Mapping sequence changes at a thioredoxin interface with a small designed binder

The target is thioredoxin from Cyanophyceae, a small redox protein whose active site carries the Trp-Cys-Gly-Pro-Cys motif (here Trp29 to Cys33). The binder is a minibinder of 94 residues, altered by a few mutations at a time. Each candidate is compared with the template, meaning the best design so far, and replaces it only if it is predicted to bind better. Structures and binding changes alike are computed from modelled interfaces; nothing here is measured.

Target sequence: MATKQQFSSFADLLTGSDLPVLVDFYAEWCGPCRLMAQTFAQIAPQVKGRVKLVKINTEAYPQLAAQYQVQALPTLVVFRDGAVMARVEGALSGDQILQWLQTQGL

Starting binder sequence: GSSLLNILIINDDNDDDDDDDDEAEAEDADIDFELEDDASLEQYFYYYQNLYYQLLRRAAGAGPDERARYATKIARIYRYLQRIRARLNARRQR

Predicted starting complex, target first:
Amino acid sequence: MATKQQFSSFADLLTGSDLPVLVDFYAEWCGPCRLMAQTFAQIAPQVKGRVKLVKINTEAYPQLAAQYQVQALPTLVVFRDGAVMARVEGALSGDQILQWLQTQGL
Amino acid sequence: GSSLLNILIINDDNDDDDDDDDEAEAEDADIDFELEDDASLEQYFYYYQNLYYQLLRRAAGAGPDERARYATKIARIYRYLQRIRARLNARRQR
Repeated sequence: MATKQQFSSFADLLTGSDLPVLVDFYAEWCGPCRLMAQTFAQIAPQVKGRVKLVKINTEAYPQLAAQYQVQALPTLVVFRDGAVMARVEGALSGDQILQWLQTQGL
Repeated sequence: GSSLLNILIINDDNDDDDDDDDEAEAEDADIDFELEDDASLEQYFYYYQNLYYQLLRRAAGAGPDERARYATKIARIYRYLQRIRARLNARRQR
């Protein structure tokens, strides 16, 4: 289940999070992005309490997509302590995301 | 301008509802490029130029209905690129 939460800035989301934040940058026109939505839902219970899962629609927030130089969709970005820790372009399976997070110490 | 962000947070409190939160139709942003500084305008130009070519490529491989939806988005993005370029050119001439 996904819920919308309000923030005064993306920086406030990041600094207000006790956990690393994994962001899925997506768009509605992007076919592989639909697979990522299902994948995020599937891994949510496995990362609960360790990583916060966030989706950002690049059409609604092009300022963020431009700021973080999102050039392909989907793009996954891991944030820790308010900074980009790692990123990958393209859809990943649930196992691939979990393995990728482990390589980041998460 | 100062506006609130509505960010989608994924949680696990209802595993059976993983597709019931249909955020499929998000509204496109309406950016006032007149209010942006040069660095931001250049970031937007780079982003939209890349997006423009991505959409052209996808439209070339799409069926008729999907192609029409891409065409609408492509036309809007092209207008954004024209507006950004015009704004950057006006600032350089001053």

In the starting model, the binder's first strand, residues 5 to 9, runs beside the target's Thr3 to Phe7 and shares backbone hydrogen bonds with it. The loop that follows reaches the target's Leu53 and Lys48, then continues as a long, acidic stretch. The binder's first helix lays Tyr44 and Tyr47 on the target's helix around Pro62 to Ala66, and Leu51, Leu55 and Arg58 on Trp29. Its second helix adds Tyr70 and Lys73, which also meet Trp29.

The first candidate carries Asp12→Ile/Glu23→His/Glu27→Trp/Arg58→Ile. Its predicted binding is about the same, so the template stays. In the template, Asp12 forms a salt bridge with the target's Lys48 and Glu23 forms one with Lys4; Ile12 and His23 keep neither. Ile58 touches Trp29 only lightly where Arg58 packed against it, and Trp27 makes no more of Glu59 than Glu27 did. Elsewhere, Tyr47 gains a hydrogen bond to the target's Thr58, which may offset part of what is lost.

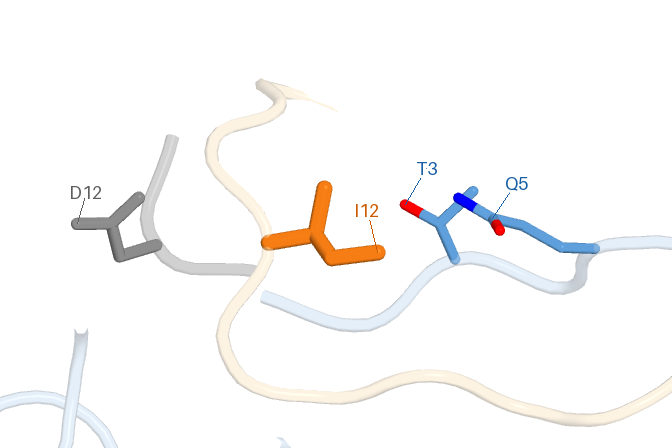
Close-up of Asp12→Ile, with the old side chain in gray, the new one in orange and the target's Thr3 and Gln5 in blue; the old binder is laid onto the new pose. Throughout, dashed lines are the polar contacts of just the one model drawn; the text counts only contacts that most of the models share.

The next candidate combines Ile10→Val/Arg58→Glu. It is predicted to strengthen binding by a large margin and becomes the template. Val10 keeps the backbone hydrogen bond with the target's Leu53 and the packing on Leu53 and Lys55, but gives up Ala2 and Phe40. Glu58 still packs on Trp29 and adds a hydrogen bond to the backbone of Gly31. Next door, Asn11 now bonds to the backbone of Val51 and Leu53. The reversal of charge at position 58 may matter, but this pair of mutations cannot separate it from the change at position 10.

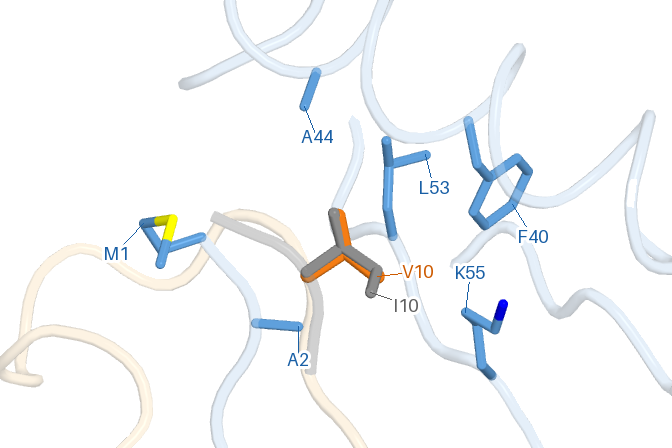
Close-up of Ile10→Val, with the target's Met1, Ala2, Phe40, Ala44, Leu53 and Lys55.

Leu5→Ser/Asp12→Ala/Gln54→Leu/Glu58→Ile come together in the following candidate. It comes out behind in the prediction, and the template is kept. Leu5 packs on the target's Ser9, Phe10 and Tyr61 and pairs with Phe7 through the backbone, whereas Ser5 has no lasting contact. Ala12 loses a hydrogen bond to Gln5, and Leu54 and Ile58 lose those to the backbones of Leu73 and Gly31. A small, polar serine is probably a poor substitute for leucine against Phe10 and Tyr61, though the share of each mutation is unknown.

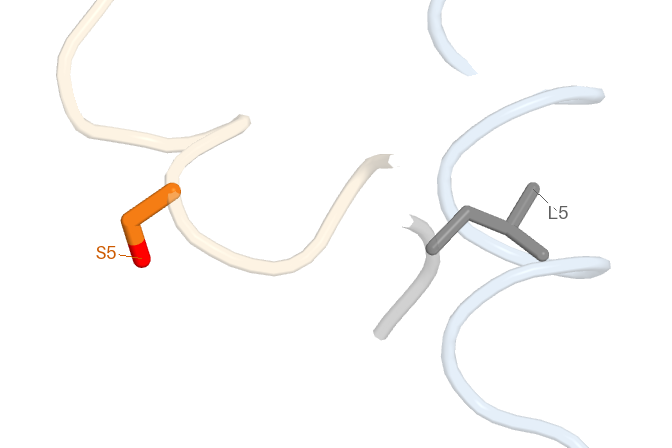
Close-up of Leu5→Ser, the old binder laid onto the new pose, where no target residue is close enough to be drawn.

Asp16→Glu/Asp20→Glu/Gln43→Lys/Gln54→Glu are tried next. Binding is predicted to weaken greatly, so the template is unchanged. In the template, Asp16 and Asp20 have no steady partner on the target, Gln43 packs on Ala66, and Gln54 lies on Trp29 and Leu73 with a hydrogen bond to the backbone of Leu73. The model does not settle on a reliable placement for this variant, so its contacts cannot be compared and the cause stays open.

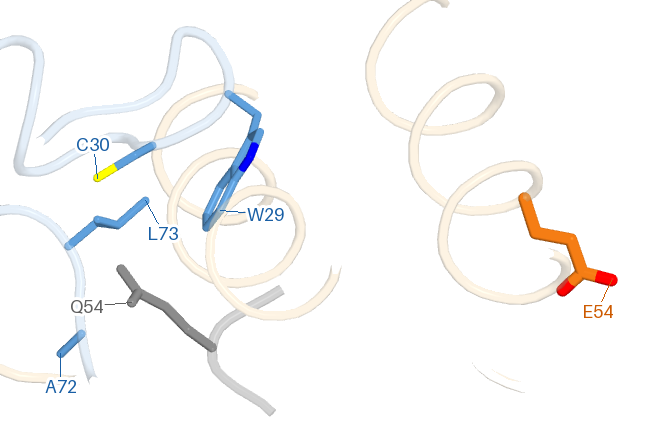
Close-up of Gln54→Glu, the variant laid onto the earlier design's pose, with the target's Trp29, Cys30, Ala72 and Leu73.

Another candidate pairs Asp21→His/Tyr44→Arg. The prediction puts it far behind, and the template stands. Position 21 has no steady contact before or after. Tyr44 packs on the target's Pro62, Gln63 and Ala66, of which Arg44 holds only Gln63. The binder's Ala29 also loses its backbone hydrogen bond with Glu59. An aromatic ring probably suits the nonpolar surface of Pro62 and Ala66 better than a charged chain does.

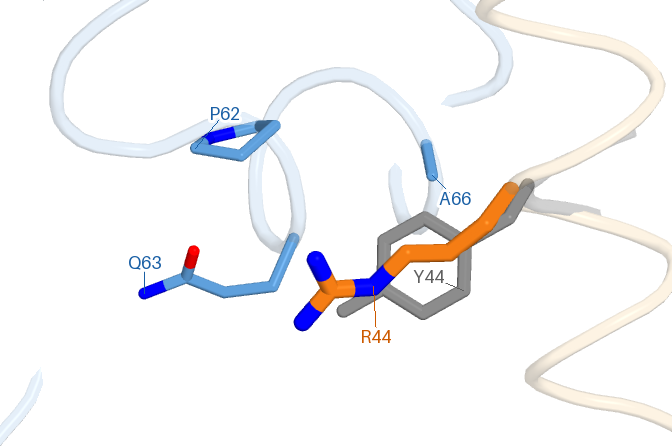
Close-up of Tyr44→Arg, with the target's Pro62, Gln63 and Ala66.

Asp20→Gly/Glu58→Lys follow. Here too the predicted loss of binding is large, and the mutations are not carried forward. Position 20 touches nothing steadily in either form. Lys58 still packs on Trp29 but loses the hydrogen bond to the backbone of Gly31. Other contacts shift both ways: Tyr47 gives up its hydrogen bond to Thr58, while Asn50 and Gln54 bond to the backbone of Gln71. A positive charge at position 58 may be unwelcome, but the contacts alone do not explain so large an effect.

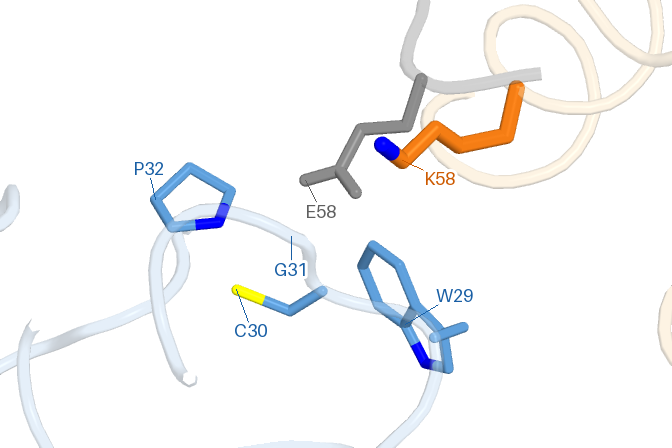
Close-up of Glu58→Lys, with the target's Trp29, Cys30, Gly31 and Pro32.

The candidate with Val10→Ile/Asp20→Glu restores the starting residue at position 10. It is predicted to bind about as well as the template, which remains in place. Ile10 repeats the contacts of Val10, a backbone hydrogen bond with the target's Leu53 and packing on Leu53 and Lys55, and Glu20 is as free of the target as Asp20. Two branched aliphatic side chains of similar size appear interchangeable here.

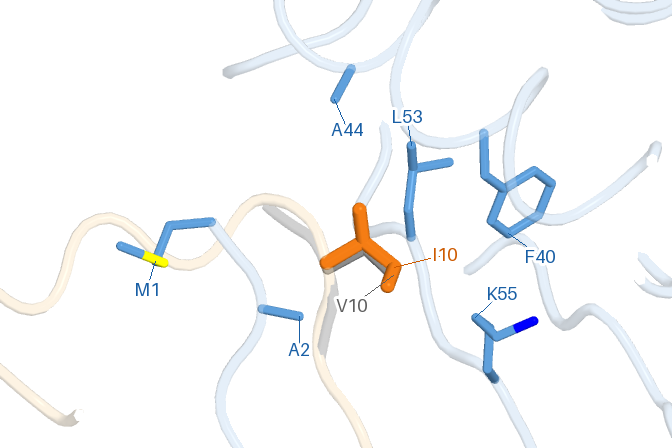
Close-up of Val10→Ile, with the target's Met1, Ala2, Phe40, Ala44, Leu53 and Lys55.

Leu51→Phe/Glu66→Val are introduced together. The result is a much weaker predicted interaction, and the template holds. Leu51 sits in the first helix against the target's Trp29 and Leu73; Glu66, in the second, only grazes Arg34. No trustworthy pose emerges for the variant, so its new contacts are unknown. The bulk of phenylalanine may be hard to fit at position 51, but the loss of a negative charge near Arg34 has not been ruled out.

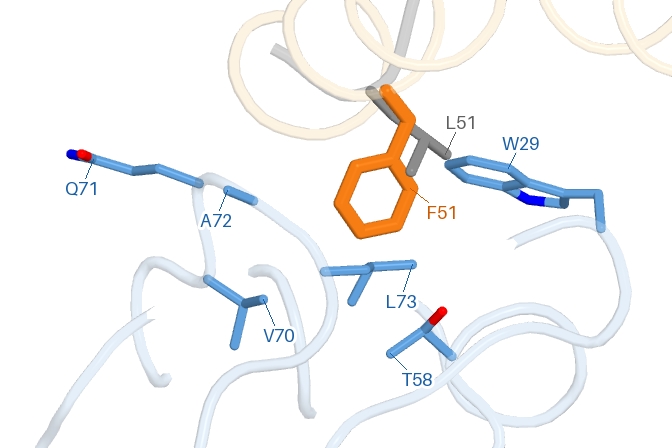
Close-up of Leu51→Phe, with the target's Trp29, Thr58, Val70, Gln71, Ala72 and Leu73.

Glu23→Met/Tyr44→Ala make up the next candidate. It falls far behind in the prediction, leaving the template as it was. In the template, Glu23 has its salt bridge with the target's Lys4, and Tyr44 covers Pro62, Gln63 and Ala66. Again the modelled pose is too uncertain to read. Alanine is probably too small to cover the patch that Tyr44 fills, although the missing salt bridge could also contribute.

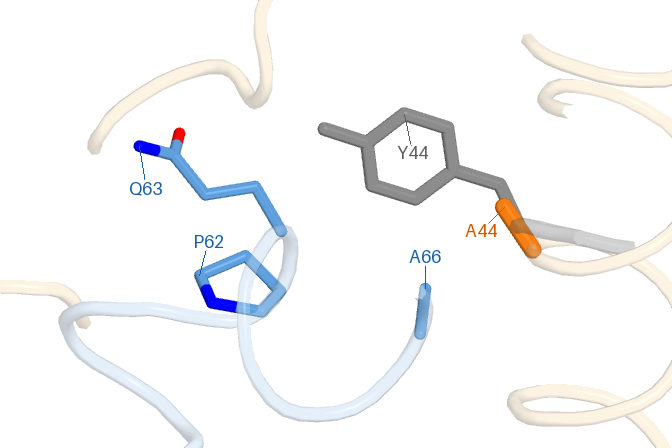
Close-up of Tyr44→Ala, the variant laid onto the earlier design's pose, with the target's Pro62, Gln63 and Ala66.

Leu4→Pro/Asp12→Glu/Asp22→Leu/Ile77→Tyr spread over the strand's edge, the loop and the second helix. This candidate is predicted to strengthen binding and becomes the template. Glu12 keeps the hydrogen bond to the target's Gln5 and adds a salt bridge with Lys52, as its longer acidic chain may allow. Pro4 packs on Gln6, which Leu4 only brushed; Leu22 packs on Lys4, and Tyr77 forms a hydrogen bond to Trp29, where their predecessors had no steady contact. The gain belongs to the set, since no mutation is tested alone.

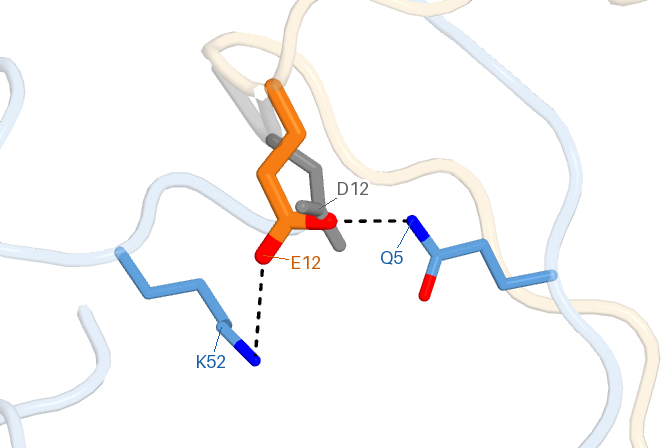
Close-up of Asp12→Glu, with the target's Gln5 and Lys52.

Tyr46→Arg/Leu51→Met both fall in the first helix. The pair comes out ahead in the prediction, and the template now includes it. Tyr46 had packed on the target's Gln71 and hydrogen-bonded to it; Arg46 has no steady contact, so that interaction seems dispensable. Met51 stays on Trp29 and Leu73 and adds Ala72, perhaps because its flexible, unbranched chain adapts to the surface. Tyr77 loses its hydrogen bond to Trp29 in this model. How the two mutations share the gain is not resolved.

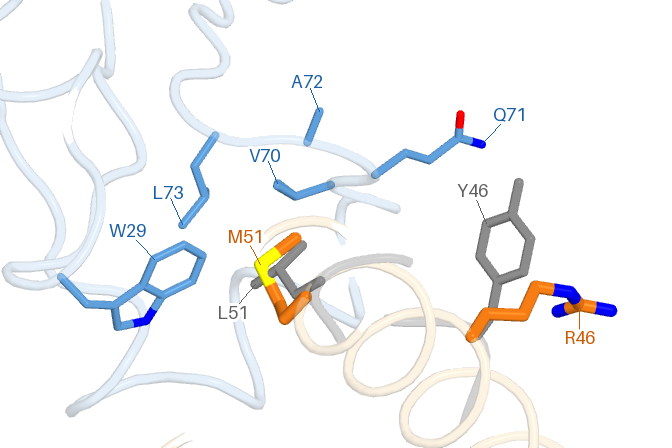
Close-up of Leu51→Met and Tyr46→Arg, with the target's Trp29, Val70, Gln71, Ala72 and Leu73.

Ile9→Val/Tyr47→Phe/Leu55→Val/Gln82→Ala are combined next. Predicted binding hardly moves, and the template is retained. Val9 keeps every contact of Ile9: the backbone hydrogen bond with the target's Thr3 and the packing on Gln5, Phe7 and Lys52. Phe47 loses the hydrogen bonds to Thr58 but still packs on Pro62, Ala65 and Ala66, and adds Thr58 and Val70. Val55 remains on Trp29, and position 82 is clear of the target. At position 47 the aromatic ring may count for more than the hydroxyl.

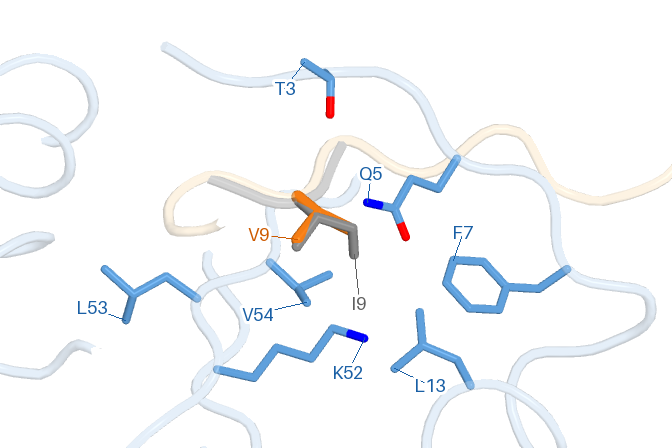
Close-up of Ile9→Val, with the target's Thr3, Gln5, Phe7, Leu13, Lys52, Leu53 and Val54.

Ile9→Phe/Glu12→Tyr/Asp28→Arg/Gln54→Tyr give a candidate with two new aromatics near the strand. Binding is predicted to weaken greatly; the template is not replaced. The pose shifts. Phe9 packs on the target's Leu13 and Val54 but loses the backbone hydrogen bond with Thr3, and Leu5 and Ile7 lose theirs with Phe7 and Gln5. Tyr12 swaps its polar links for packing on Phe40, Ala44, Leu53 and Lys55. Arg28 packs on Ala60, and Tyr54 keeps the contacts of Gln54. The bulk of Phe9 may disturb the strand pairing, but three other mutations accompany it.

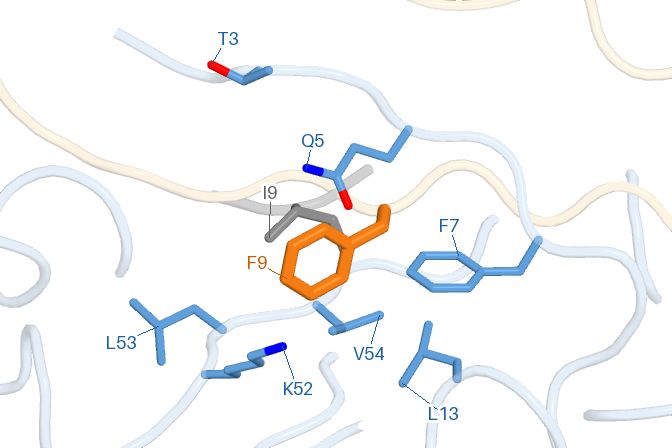
Close-up of Ile9→Phe, with the target's Thr3, Gln5, Phe7, Leu13, Lys52, Leu53 and Val54.

Asn14→Gln/Glu58→Leu are made together. The model sees no real difference in binding, and the template is kept. Residue 14 only skims the target in either form. Leu58 packs on Trp29 but drops Cys30 and the hydrogen bond to the backbone of Gly31; Glu12 also loses its hydrogen bond to Gln5. That bond to Gly31 therefore looks helpful at most, perhaps because a nonpolar leucine is also at home beside Trp29.

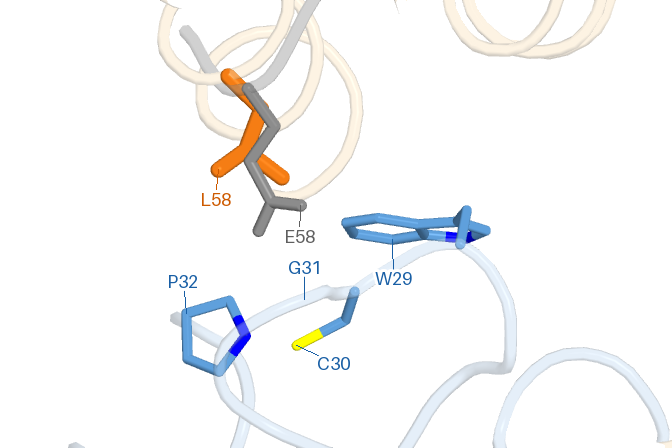
Close-up of Glu58→Leu, with the target's Trp29, Cys30, Gly31 and Pro32.

In the candidate with Ala29→Val/Leu55→Val, one mutation is in the loop and one in the first helix. Predicted binding is again level with the template, which stays. Val29 preserves the backbone hydrogen bond with the target's Glu59 and the packing on Pro62, and adds Ala60. Val55 holds on to Trp29. Tyr77 regains its hydrogen bond to Trp29, while Gln43 and Tyr44 lose packing on Ala66 and Pro62. These small gains and losses may simply balance.

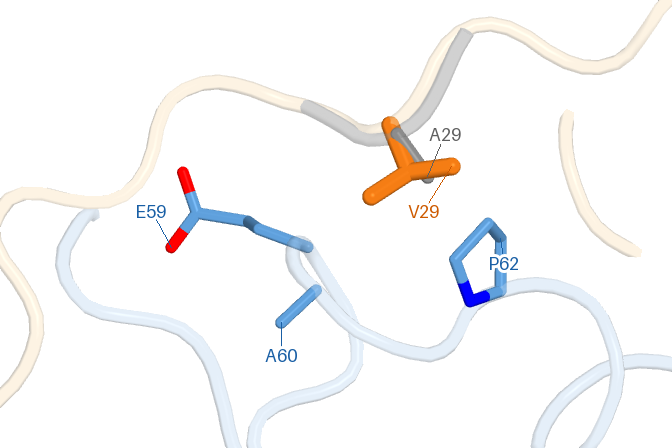
Close-up of Ala29→Val, with the target's Glu59, Ala60 and Pro62.

Ile31→Leu/Gln43→Arg are examined as a pair. The outcome is a near tie, so the template does not change. Leu31 only skims the target's Pro62, on which Ile31 packed, and Ala29 loses both its packing there and its backbone hydrogen bond with Glu59. Arg43 packs on Ala66 as Gln43 did, Tyr47 adds Val70, and Tyr77 bonds to Trp29. Position 43 probably tolerates a long polar or charged chain.

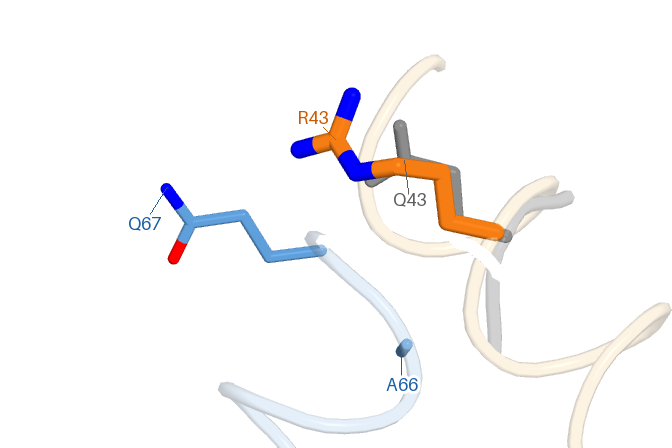
Close-up of Gln43→Arg, with the target's Ala66 and Gln67.

Leu5→Tyr/Leu55→Tyr place two tyrosines where leucines had been. This candidate is predicted to bind far more weakly, and the template remains. Tyr5 keeps the backbone hydrogen bond with the target's Phe7 and the packing on Ser9 and Tyr61, trading Phe10 for Leu64. Tyr55 still packs on Trp29. Farther off, Asp13 loses its salt bridge with Lys48, and Ile7 and Tyr44 lose packing on Ile56 and Pro62. The added size may strain the fit, but the contacts do not account for the scale of the drop.

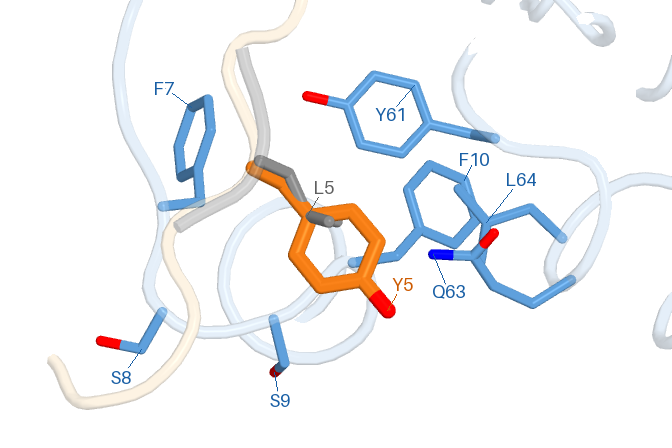
Close-up of Leu5→Tyr, with the target's Phe7, Ser8, Ser9, Phe10, Tyr61, Gln63 and Leu64.

Leu5→Phe/Asn11→Arg/Asp15→Tyr/Tyr47→Arg change the strand, the loop and the first helix at once. The candidate lands far behind in the prediction, and the template stands. The binder adopts a different pose in which none of the four new residues holds a steady contact. Lost with the old pose are the packing of Leu5, the hydrogen bonds from Asn11 to the backbone of the target's Val51 and Leu53, and the contacts of Tyr47 with Thr58, Pro62, Ala65 and Ala66. A charged Arg47 is probably ill suited to that largely nonpolar patch, but the set cannot be untangled.

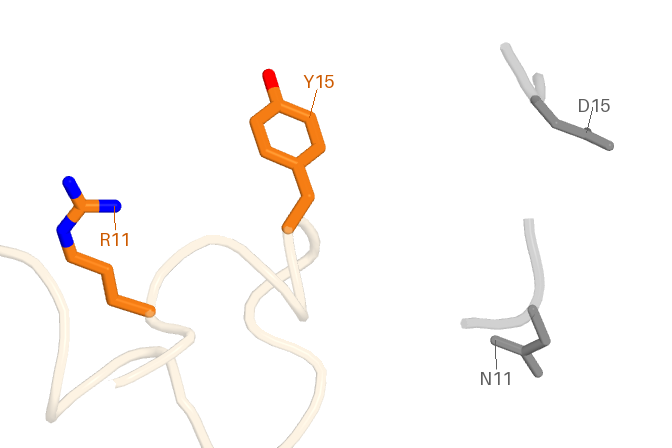
Close-up of Asn11→Arg and Asp15→Tyr, the old binder laid onto the new pose, where no target residue is close enough to be drawn.

Glu12→Asp/Glu27→Ile both lie in the loop region. Predicted binding is essentially unchanged, and the template is not replaced. Asp12 retains the hydrogen bond to the target's Gln5 but loses the salt bridge with Lys52, perhaps because its chain is shorter. Ile27, like Glu27, only brushes Glu59 and Ala60. The salt bridge with Lys52 thus seems to add little by itself.

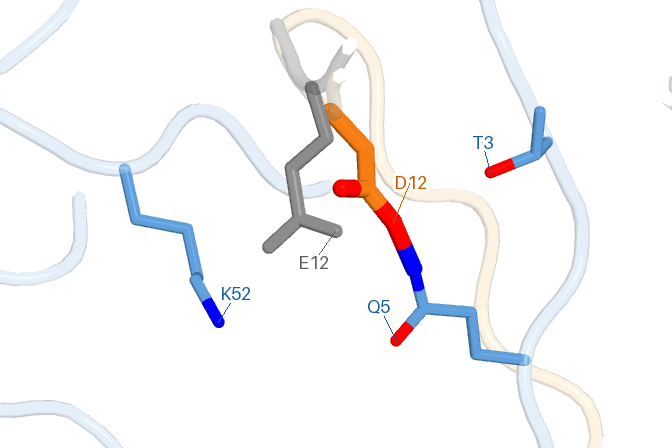
Close-up of Glu12→Asp, with the target's Thr3, Gln5 and Lys52.

The best design overall is therefore the template formed by Tyr46→Arg/Leu51→Met, which also carries Ile10→Val, Arg58→Glu, Leu4→Pro, Asp12→Glu, Asp22→Leu and Ile77→Tyr. It is predicted to bind far more strongly than the starting design.

Final binder sequence: GSSPLNILIVNEDNDDDDDDDLEAEAEDADIDFELEDDASLEQYFRYYQNMYYQLLREAAGAGPDERARYATKIARYYRYLQRIRARLNARRQR

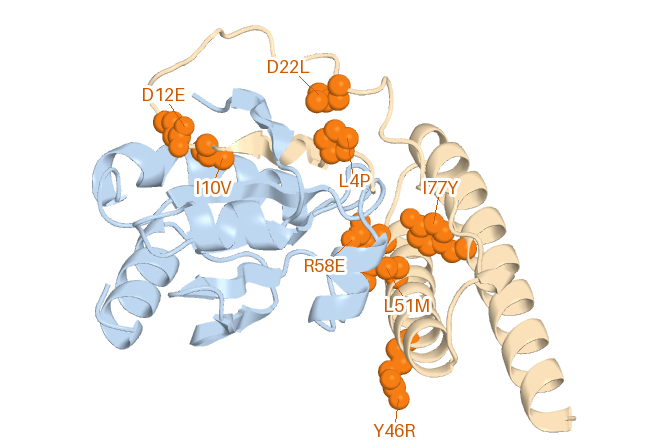
The whole final complex, with the target in pale blue, the binder in pale orange and the side chains that differ from the start shown as orange spheres.

Taken together, the predictions favor a binder that pairs a strand with the target's Thr3 to Phe7 and lays a helix across Pro62 to Ala66 and Trp29. In the strand, position 5 favors leucine: serine, tyrosine and phenylalanine all appear in weaker candidates, though never alone. Position 9 accepts isoleucine or valine, while phenylalanine comes with lost pairing, and position 10 takes either valine or isoleucine. At position 12, glutamate or aspartate can serve Gln5, with the link to Lys52 optional.

On the helix, position 44 calls for tyrosine over Pro62 and Ala66, as both arginine and alanine accompany large predicted losses. Position 47 wants an aromatic ring, tyrosine or phenylalanine, and arginine there is best avoided. Facing Trp29 and Leu73, position 51 suits a flexible, nonpolar chain such as methionine, and phenylalanine is a risk. Position 55 accepts leucine or valine; tyrosine is doubtful. At position 58, glutamate or leucine is favored over lysine. Gln54 is best left alone, since every candidate that changes it is predicted to be weaker, always with other mutations present. Most of these lessons rest on combined mutations, so they are guides for the next design, not settled rules.